Binding a strand edge on an actinomycete carbohydrate-binding protein

How does a small protein hold on to the edge of a beta sheet? Backbone groups there need hydrogen-bond partners in the right register, while the side chains around them, some aromatic, some aliphatic and some charged, each call for different chemistry. That was the problem posed by our target, a carbohydrate-binding protein from Actinomycetes.

The target sequence: MSQATVATNHTGFTGTGFVDYTNVAGSYVQFSVPVSAAGTYTLKFRYANGSTADRPMAISVNGGTPVTVSFPPTANWDTWATASITVSLTAGTDTVRATATGAAGGPNLDSLDVS

The starting minibinder, 67 residues long: LRVRPTEVSLAVPDERGRLRRVRVELKPDGRPVAELDDPRPGEDIEAILRRAAEASPAFARLYRADQ

The predicted pose of the binder on its target:
């Protein structure tokens, strides 16, 4: 194979580091969210947006109607903030997908807290 | 409850500079499994993914072979 030099280490707070998963419109990051009961939950996305503009994402649950959430700049790509939204989840494992809507792509997403 | 991503989709350039959509599943141990979203019959998918890792630092970080 052609040699691919793979960047090897990520040392982020969650153990995965930060990765620019959403590099153009239509790119997405997806989470599997196990919950024990149907109900309304708060989703808190940990993100970095070192650009100078908002990078909105469409948030959908189980392929349903998406809701657009803003991810404003965070000063630099090493500064993390939280964007949140409330959603209805079903019991079991729910699929939450964040899809970049702008031509510049989306923020770097690290993790999702569900409460 | 805190969860990490289990799947990522991003665009990578092919040898002609055309964007190809790649989906990466992140296994529970963190190991990535990458697939080309729209393969054509007879395409060498591994060669496409390897070339994409050379051209895209973002994809290369996900598609590590030696970590």
């Amino acid at each position: 194979m052609s040699q691919a030099t793979v960047a090897t280490n990520h040392t982020g707070f969650t153990g995965t580091g930060f990765v620019d998963y959403t590099n153009v419109a239509g790119s997405y990051v997806q989470f599997s969210v196990p919950v024990s009961a149907a109900g309304t939950y708060t989703l808190k996305f940990r993100y970095a947006n070192g650009s100078t503009a908002d990078r909105p994402m469409a948030i959908s649950v189980n392929g349903g109607t998406p809701v657009t959430v803003s991810f404003p700049p965070t000063a630099n790509w090493d500064t993390w903030a939280t964007a949140s939204i409330t959603v209805s989840l079903t019991a079991g494992t729910d699929t939450v997908r964040a899809t970049a809507t702008g031509a510049a792509g989306g923020p770097n997403l690290d993790s999702l807290d569900v409460s | 409850l805190r969860v990490r991503p289990t799947e990522v989709s991003l665009a990578v350039p092919d040898e002609r500079g055309r964007l190809r959509r790649v989906r990466v599943e992140l296994k529970p141990d963190g190991r990535p499994v990458a697939e080309l979203d729209d393969p054509r019959p007879g395409e060498d998918i591994e060669a496409i993914l390897r070339r994409a890792a050379e051209a895209s630092p973002a994809f290369a970080r996900l598609y590590r072979a030696d970590q």

All structures and effects on binding were computed, and none was tested by experiment.

At the start, the binder's Leu1 and Val3, in its first strand, paired backbones with the target's Val114 and Leu112, and binder Arg2 formed a salt bridge with target Asp113. Binder Pro5 rested against target Val29 and Phe31. The second strand paired along target Tyr28 and Gln30, and binder Arg21 reached the loop beside them. A script chose the changes, and each candidate was built from and compared with the baseline, the best design up to that point.

1. We begin with R4L in the loop after the first strand, plus A60R and R64F in the second helix, a set predicted to be tolerated, with no gain. Binder Arg4 had only grazed target Thr14 and Phe31, and leucine was similarly loose near target Phe31, Asp110 and Ser111. Neither helix position engaged the target before or after, and the starting design remained the baseline.

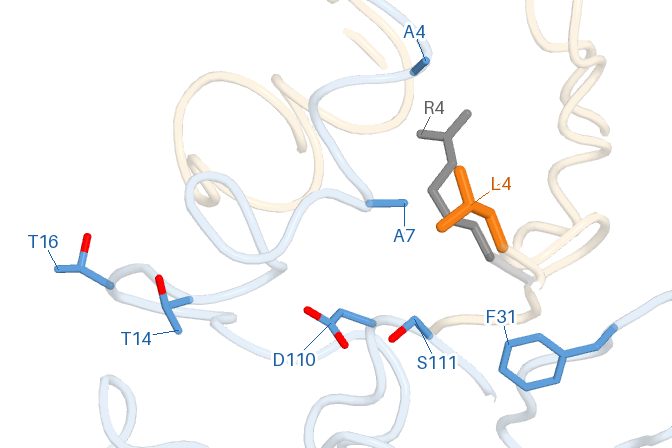
R4L, with the old side chain in gray, the new one in orange and target residues, including Thr14, Phe31, Asp110 and Ser111, in blue. The close-ups each come from a single predicted structure, whose polar contacts are dashed; the text follows the consensus of the predictions, so the two can differ.

2. D66P, in the binder's tail, left predicted binding about the same. Proline removed a charge and restricted the backbone, but neither residue had a lasting contact with the target. The change was not kept.

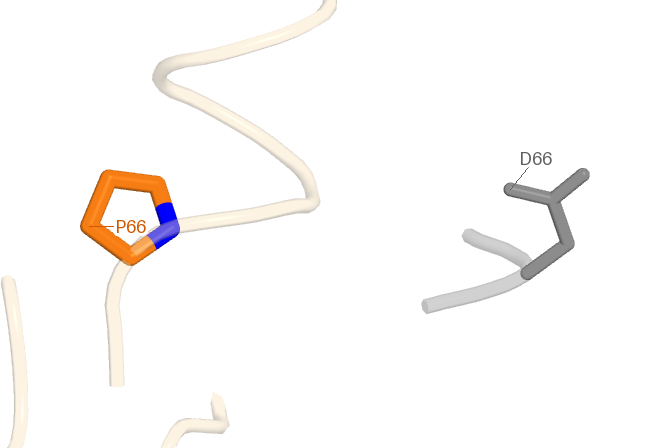
D66P, with the old binder overlaid on the new pose and no target residue near enough to draw.

3. L1Q in the first strand, with E54A and R64G in the helices, was predicted to be neutral. Glutamine preserved the backbone pairing with target Val114 and the contact with target Pro34, adding a hydrogen bond to that proline's backbone. Meanwhile binder Arg2 lost its salt bridge to target Asp113 and approached the like charge of target Arg46. The helix positions stayed out of contact. Gains and losses may have canceled, and the baseline stood.

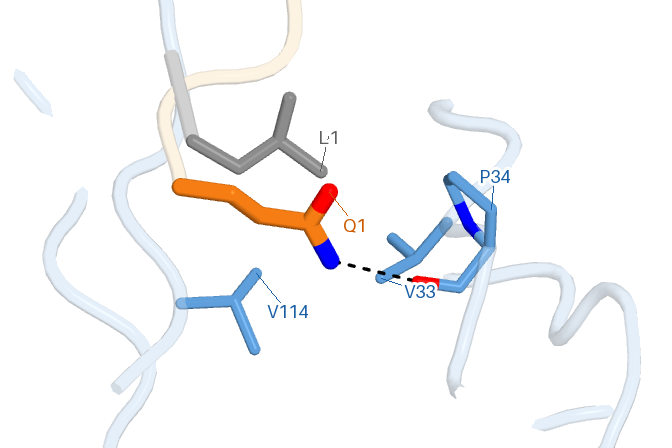
L1Q beside target Val33, Pro34 and Val114.

4. With R64I, in the second helix, predicted binding held level. Neither the charged arginine nor the hydrophobic isoleucine held on to the target. The binder resettled so that its Val8 met target Val29, but this brought no clear benefit and the candidate was set aside.

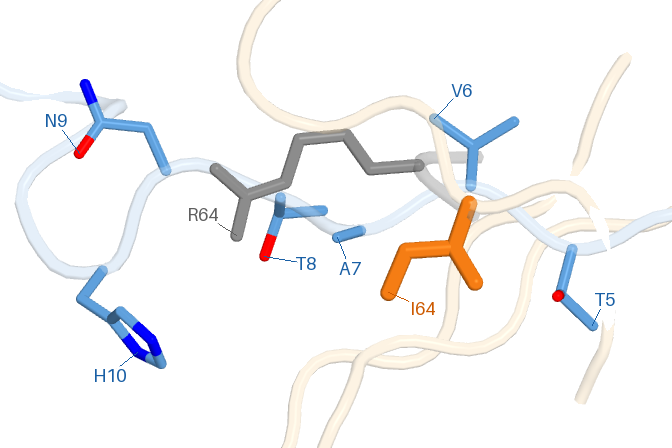
R64I and the target stretch from Thr5 to His10.

5. R21Y, in the third strand, was predicted to diminish binding. Arginine had hydrogen-bonded to target Ser27 and the backbone of target Ala25. Tyrosine instead lay against target Gln3 and Val24 and bonded to the backbone of target Ala4, as the binder moved. A flexible hydrogen-bond donor probably suited this target loop better than a rigid ring, and arginine stayed.

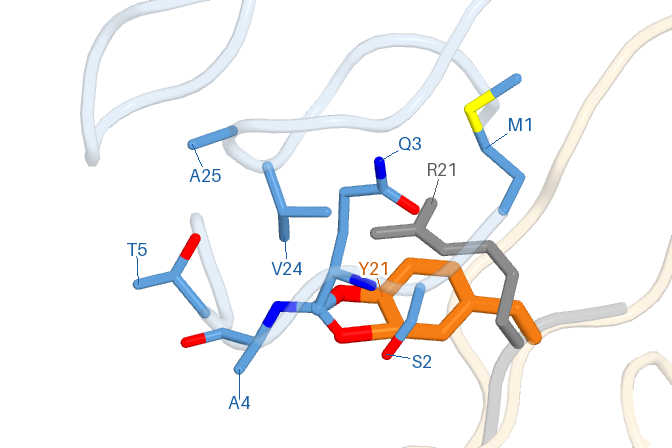
R21Y near target Gln3, Ala4, Val24 and Ala25, with the old binder overlaid on the new pose.

6. Q67M, at the binder's C-terminus, made no appreciable difference to predicted binding. Neither the polar amide nor the greasier methionine found a steady partner on the target, so the baseline was unchanged.

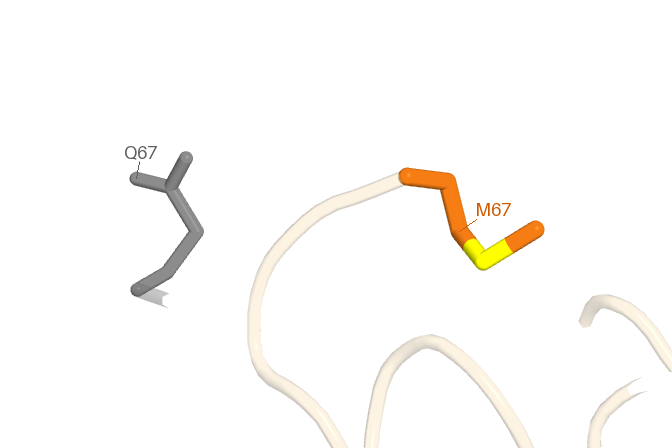
Q67M, with the old binder superposed on the new pose and the target too distant to draw.

7. L1M, at the start of the first strand, was predicted to be tolerated, without advantage. Methionine did what leucine had done, touching target Pro34 and Val114 and pairing with the latter's backbone. The two hydrophobic chains seemed interchangeable here, and leucine was retained.

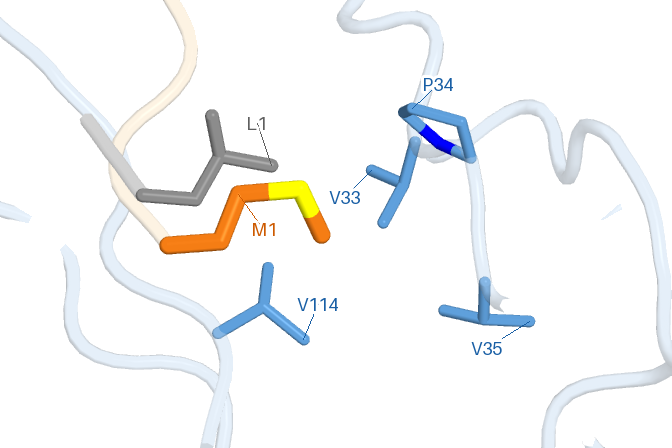
L1M among target Val33, Pro34, Val35 and Val114.

8. R4L, this time alone, was predicted to boost binding. Where arginine had only skimmed the surface, leucine settled against target Ser111. In the adjusted pose, binder Glu7 gained a hydrogen bond to target Gln30, and binder Ala11 paired backbones with target Thr22, although binder Thr6 gave up a bond to the backbone of target Gln30. The shorter, uncharged side chain may have let the strands seat better, a benefit that the helix changes in candidate 1 apparently masked. This became the baseline.

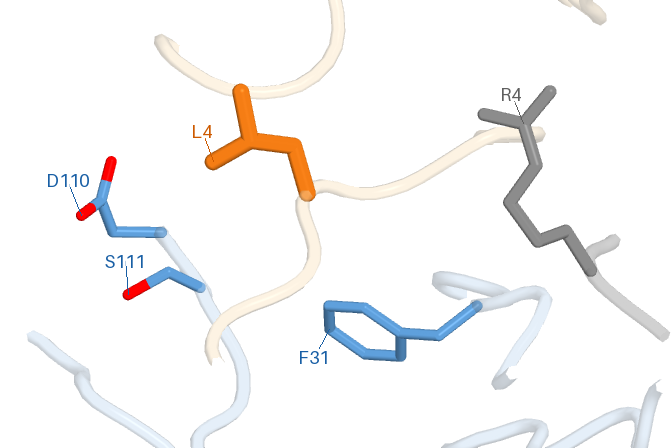
R4L near target Phe31, Asp110 and Ser111, with the old binder overlaid on the new pose.

9. R18G in the third strand, P32R in the fourth and A55R in the first helix together gave weaker predicted binding. Binder Ala55 had nestled against target Thr22, a contact the much larger arginine lost. Binder Arg32 found the backbone of target Thr5, while binder position 18 had no partner either way. The binder's Leu4 contact and its Glu7 bond to target Gln30 also went. Crowding at binder position 55 was a plausible cause but was not isolated, and the set was dropped.

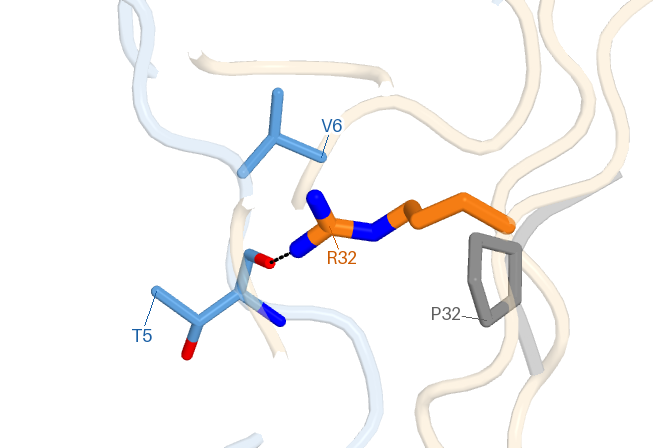
P32R beside target Thr5 and Val6, with the old binder superposed on the new pose.

10. V3I, L10E and R23Q, one in each of the first three strands, were predicted to be tolerated, with no improvement. Isoleucine kept the contact with target Phe31 and the backbone bond to target Leu112, but no longer nestled against that leucine. Binder Glu10 lost its predecessor's contact with target Thr22, and binder position 23 still only brushed target Tyr28. Binder Arg2 switched its salt bridge from target Asp113 to Asp110, suggesting that either acid could serve. The baseline stayed.

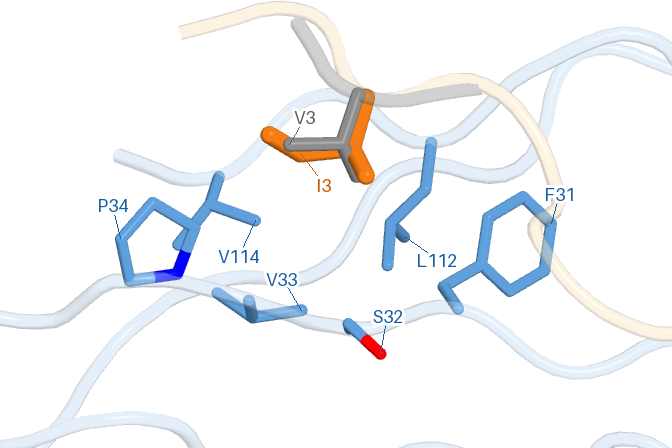
V3I amid target Phe31, Val33, Leu112 and Val114.

11. S9Q, in the second strand, was predicted to be damaging. Both residues paired with the backbone of target Tyr28 and lay against it, so the local contacts did not explain the loss. Farther away, binder Leu4 left target Ser111, and hydrogen bonds broke between binder Glu7 and target Gln30 and between binder Arg21 and target Ser27. The longer side chain may have nudged the strand out of place, and serine was kept.

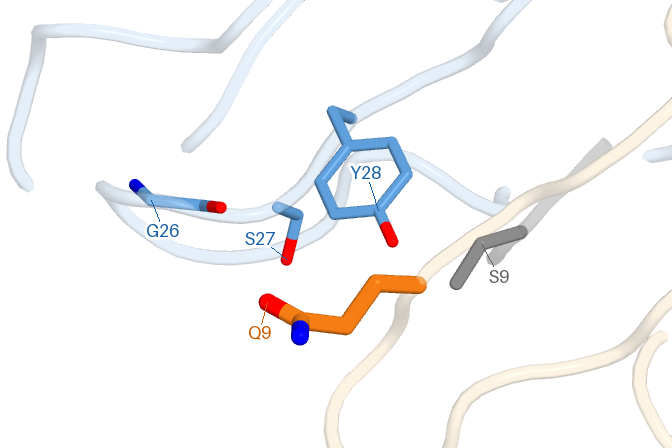
S9Q next to target Gly26, Ser27 and Tyr28.

12. With D37L, in a binder loop, predicted binding was much weaker. Neither residue engaged the target, yet the binder moved, losing its Leu10 and Ala11 contacts with target Thr22 and a bond from its Glu7 to target Gln30. Aspartate often stabilizes turns, so leucine may have disturbed the binder's own shape, though the contacts could not establish that. The change was discarded.

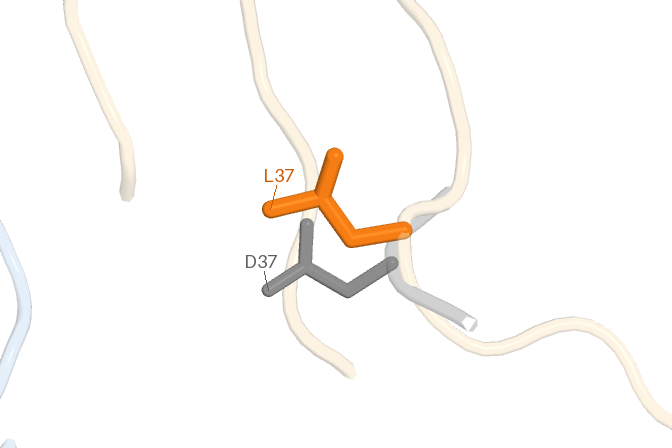
D37L, with the old binder overlaid on the new pose and no target residue within drawing range.

13. R23W, in the third strand, was predicted to diminish binding sharply. Tryptophan, like arginine, hardly reached target Tyr28, so the added ring earned no real aromatic packing. Binder Leu4 parted from target Ser111, and binder Leu10 and Ala11 from target Thr22. Since glutamine had been tolerated here in candidate 10, bulk was a likelier cause than loss of charge. Arginine remained.

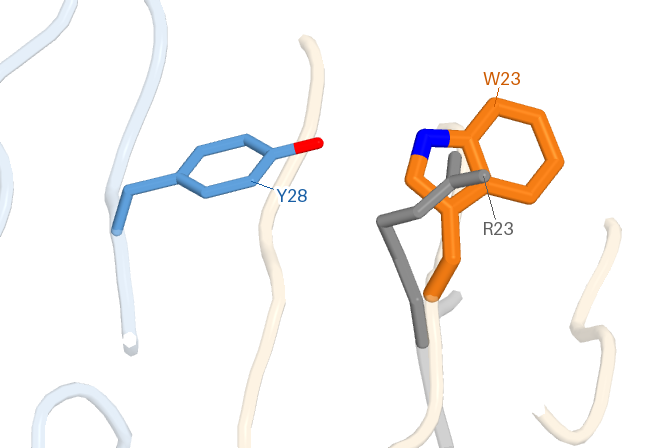
R23W near target Tyr28, with the old binder superposed on the new pose.

14. L1F in the first strand, P5L in the following loop and R61K in the second helix were predicted to be severely damaging. Phenylalanine traded target Pro34 for Val33, and leucine added target Tyr21 to proline's contacts. Binder Arg61 had held target Asp110 through a salt bridge and a hydrogen bond to its backbone, and lysine, lacking the broad guanidinium group, made neither. That loss, the added bulk or the removal of proline's rigidity could each have mattered. None of the changes was kept.

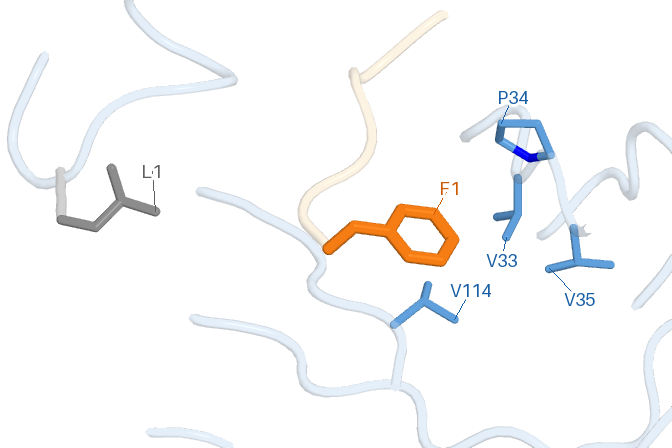
L1F among target Val33, Pro34, Val35 and Val114, with the old binder overlaid on the new pose.

15. A11P, in the second strand, was predicted to be advantageous. Alanine's backbone bond to target Thr22 disappeared, and proline, which has no amide hydrogen to donate, instead rested against target Ser27. Binder Leu10 also moved from target Thr22 to Ser27, while binder Arg21 exchanged its bond to that serine for one to the backbone of target Gly26. The rigid ring probably helped the strand fit this target loop. The candidate became the baseline, carrying R4L and A11P.

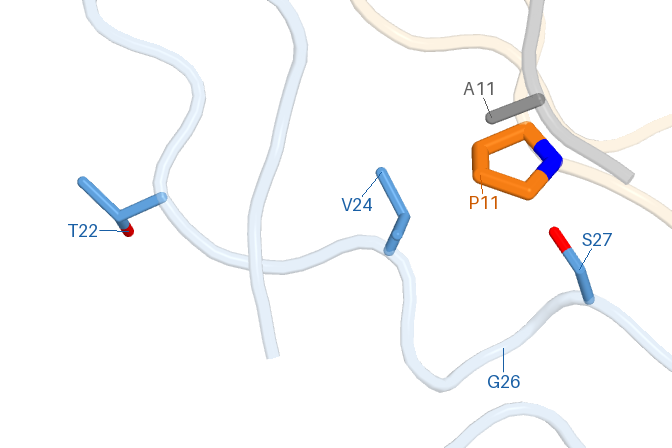
A11P facing target Thr22, Val24, Gly26 and Ser27.

16. G17A, in the third strand, made predicted binding far weaker. Glycine had only glanced off target Val19, and alanine had no lasting contact. Yet binder Leu4 and Val8 came away from target Ser111 and Val29, and binder Glu7 lost a bond to target Gln30. Glycine permits backbone angles that alanine resists, so the methyl group may have strained the fold. Glycine was retained.

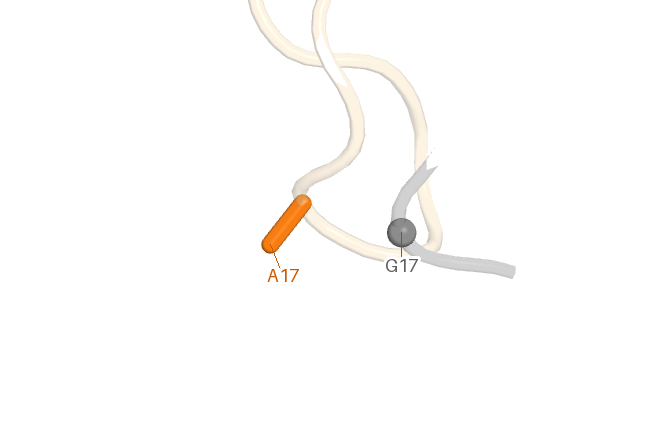
G17A, with the old binder superposed on the new pose and no target residue close enough to show.

17. P32R in the fourth strand, D38N in a loop and R64Y in the second helix produced stronger predicted binding. The pose moved, but none of these positions steadily touched the target before or after, so the contacts left the gain unexplained. P32R had also appeared in the unfavorable candidate 9, and no single change could be credited. All three entered the baseline.

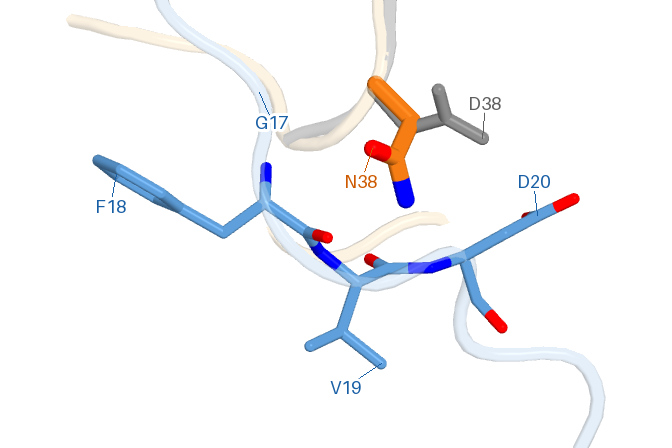
D38N near target Gly17, Phe18, Val19 and Asp20, with the old binder overlaid on the new pose.

18. S9V in the second strand, V33L in the fourth and E46L in the first helix were predicted to diminish binding greatly. Valine preserved serine's contacts with target Tyr28, and the other two positions stayed off the interface. However, binder Leu10 left target Ser27, binder Arg21 released target Ala25, and binder Pro57 left target Asn108. The result echoed S9Q, although the accompanying changes could also have been responsible. The baseline stood.

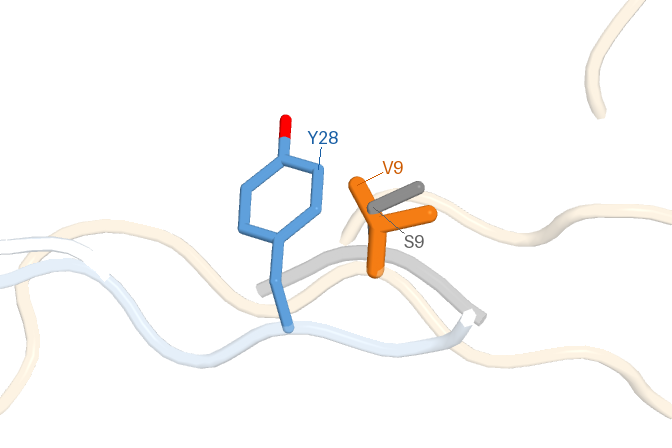
S9V against target Tyr28.

The best design overall was candidate 17, carrying R4L, A11P, P32R, D38N and R64Y. Its predicted binding was far stronger than that of the starting design, and its interface was modeled with confidence.

The final sequence: LRVLPTEVSLPVPDERGRLRRVRVELKPDGRRVAELDNPRPGEDIEAILRRAAEASPAFARLYYADQ

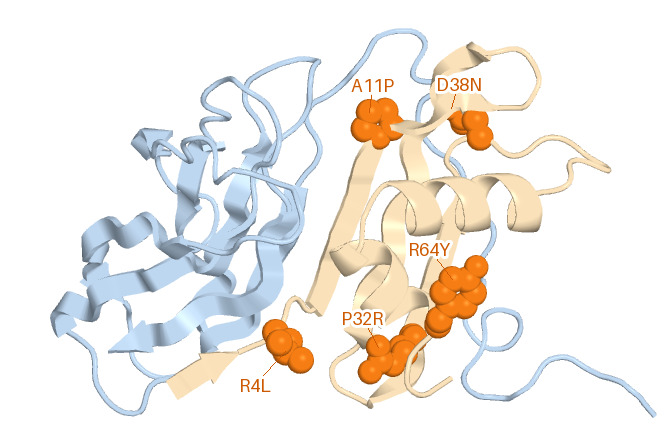
The final complex, with the target in pale blue, the binder in pale orange and side chains that differ from the start as orange spheres.

So what did this target want? The predictions favored backbone pairing along two edges: binder residues 1 and 3 with target Val114 and Leu112, and binder residues 6, 7 and 9 with target Gln30 and Tyr28. Around that frame they favored modest hydrophobic side chains, with binder Val3, Pro5 and Val8 covering target Val29, Phe31 and Leu112, binder Leu4 against target Ser111, and binder Leu10 and Pro11 against the loop around target Ser27. Binder position 1 was more forgiving, accepting methionine or, among other changes, glutamine.

The favored polar contacts came from binder Glu7, which bonded to target Tyr28 and Gln30 and formed a salt bridge with target Arg97, and from the binder's arginines: Arg21 at the backbone of target Ala25 and Gly26, Arg61 at target Asp110, and the more adaptable Arg2 at target Asp113.

The predictions argued against tyrosine at binder position 21, tryptophan at 23 and, on the variants tried, enlarging binder Ser9. They also favored keeping binder Gly17 and Asp37, where single changes were predicted to be very damaging even though neither residue had a firm contact with the target.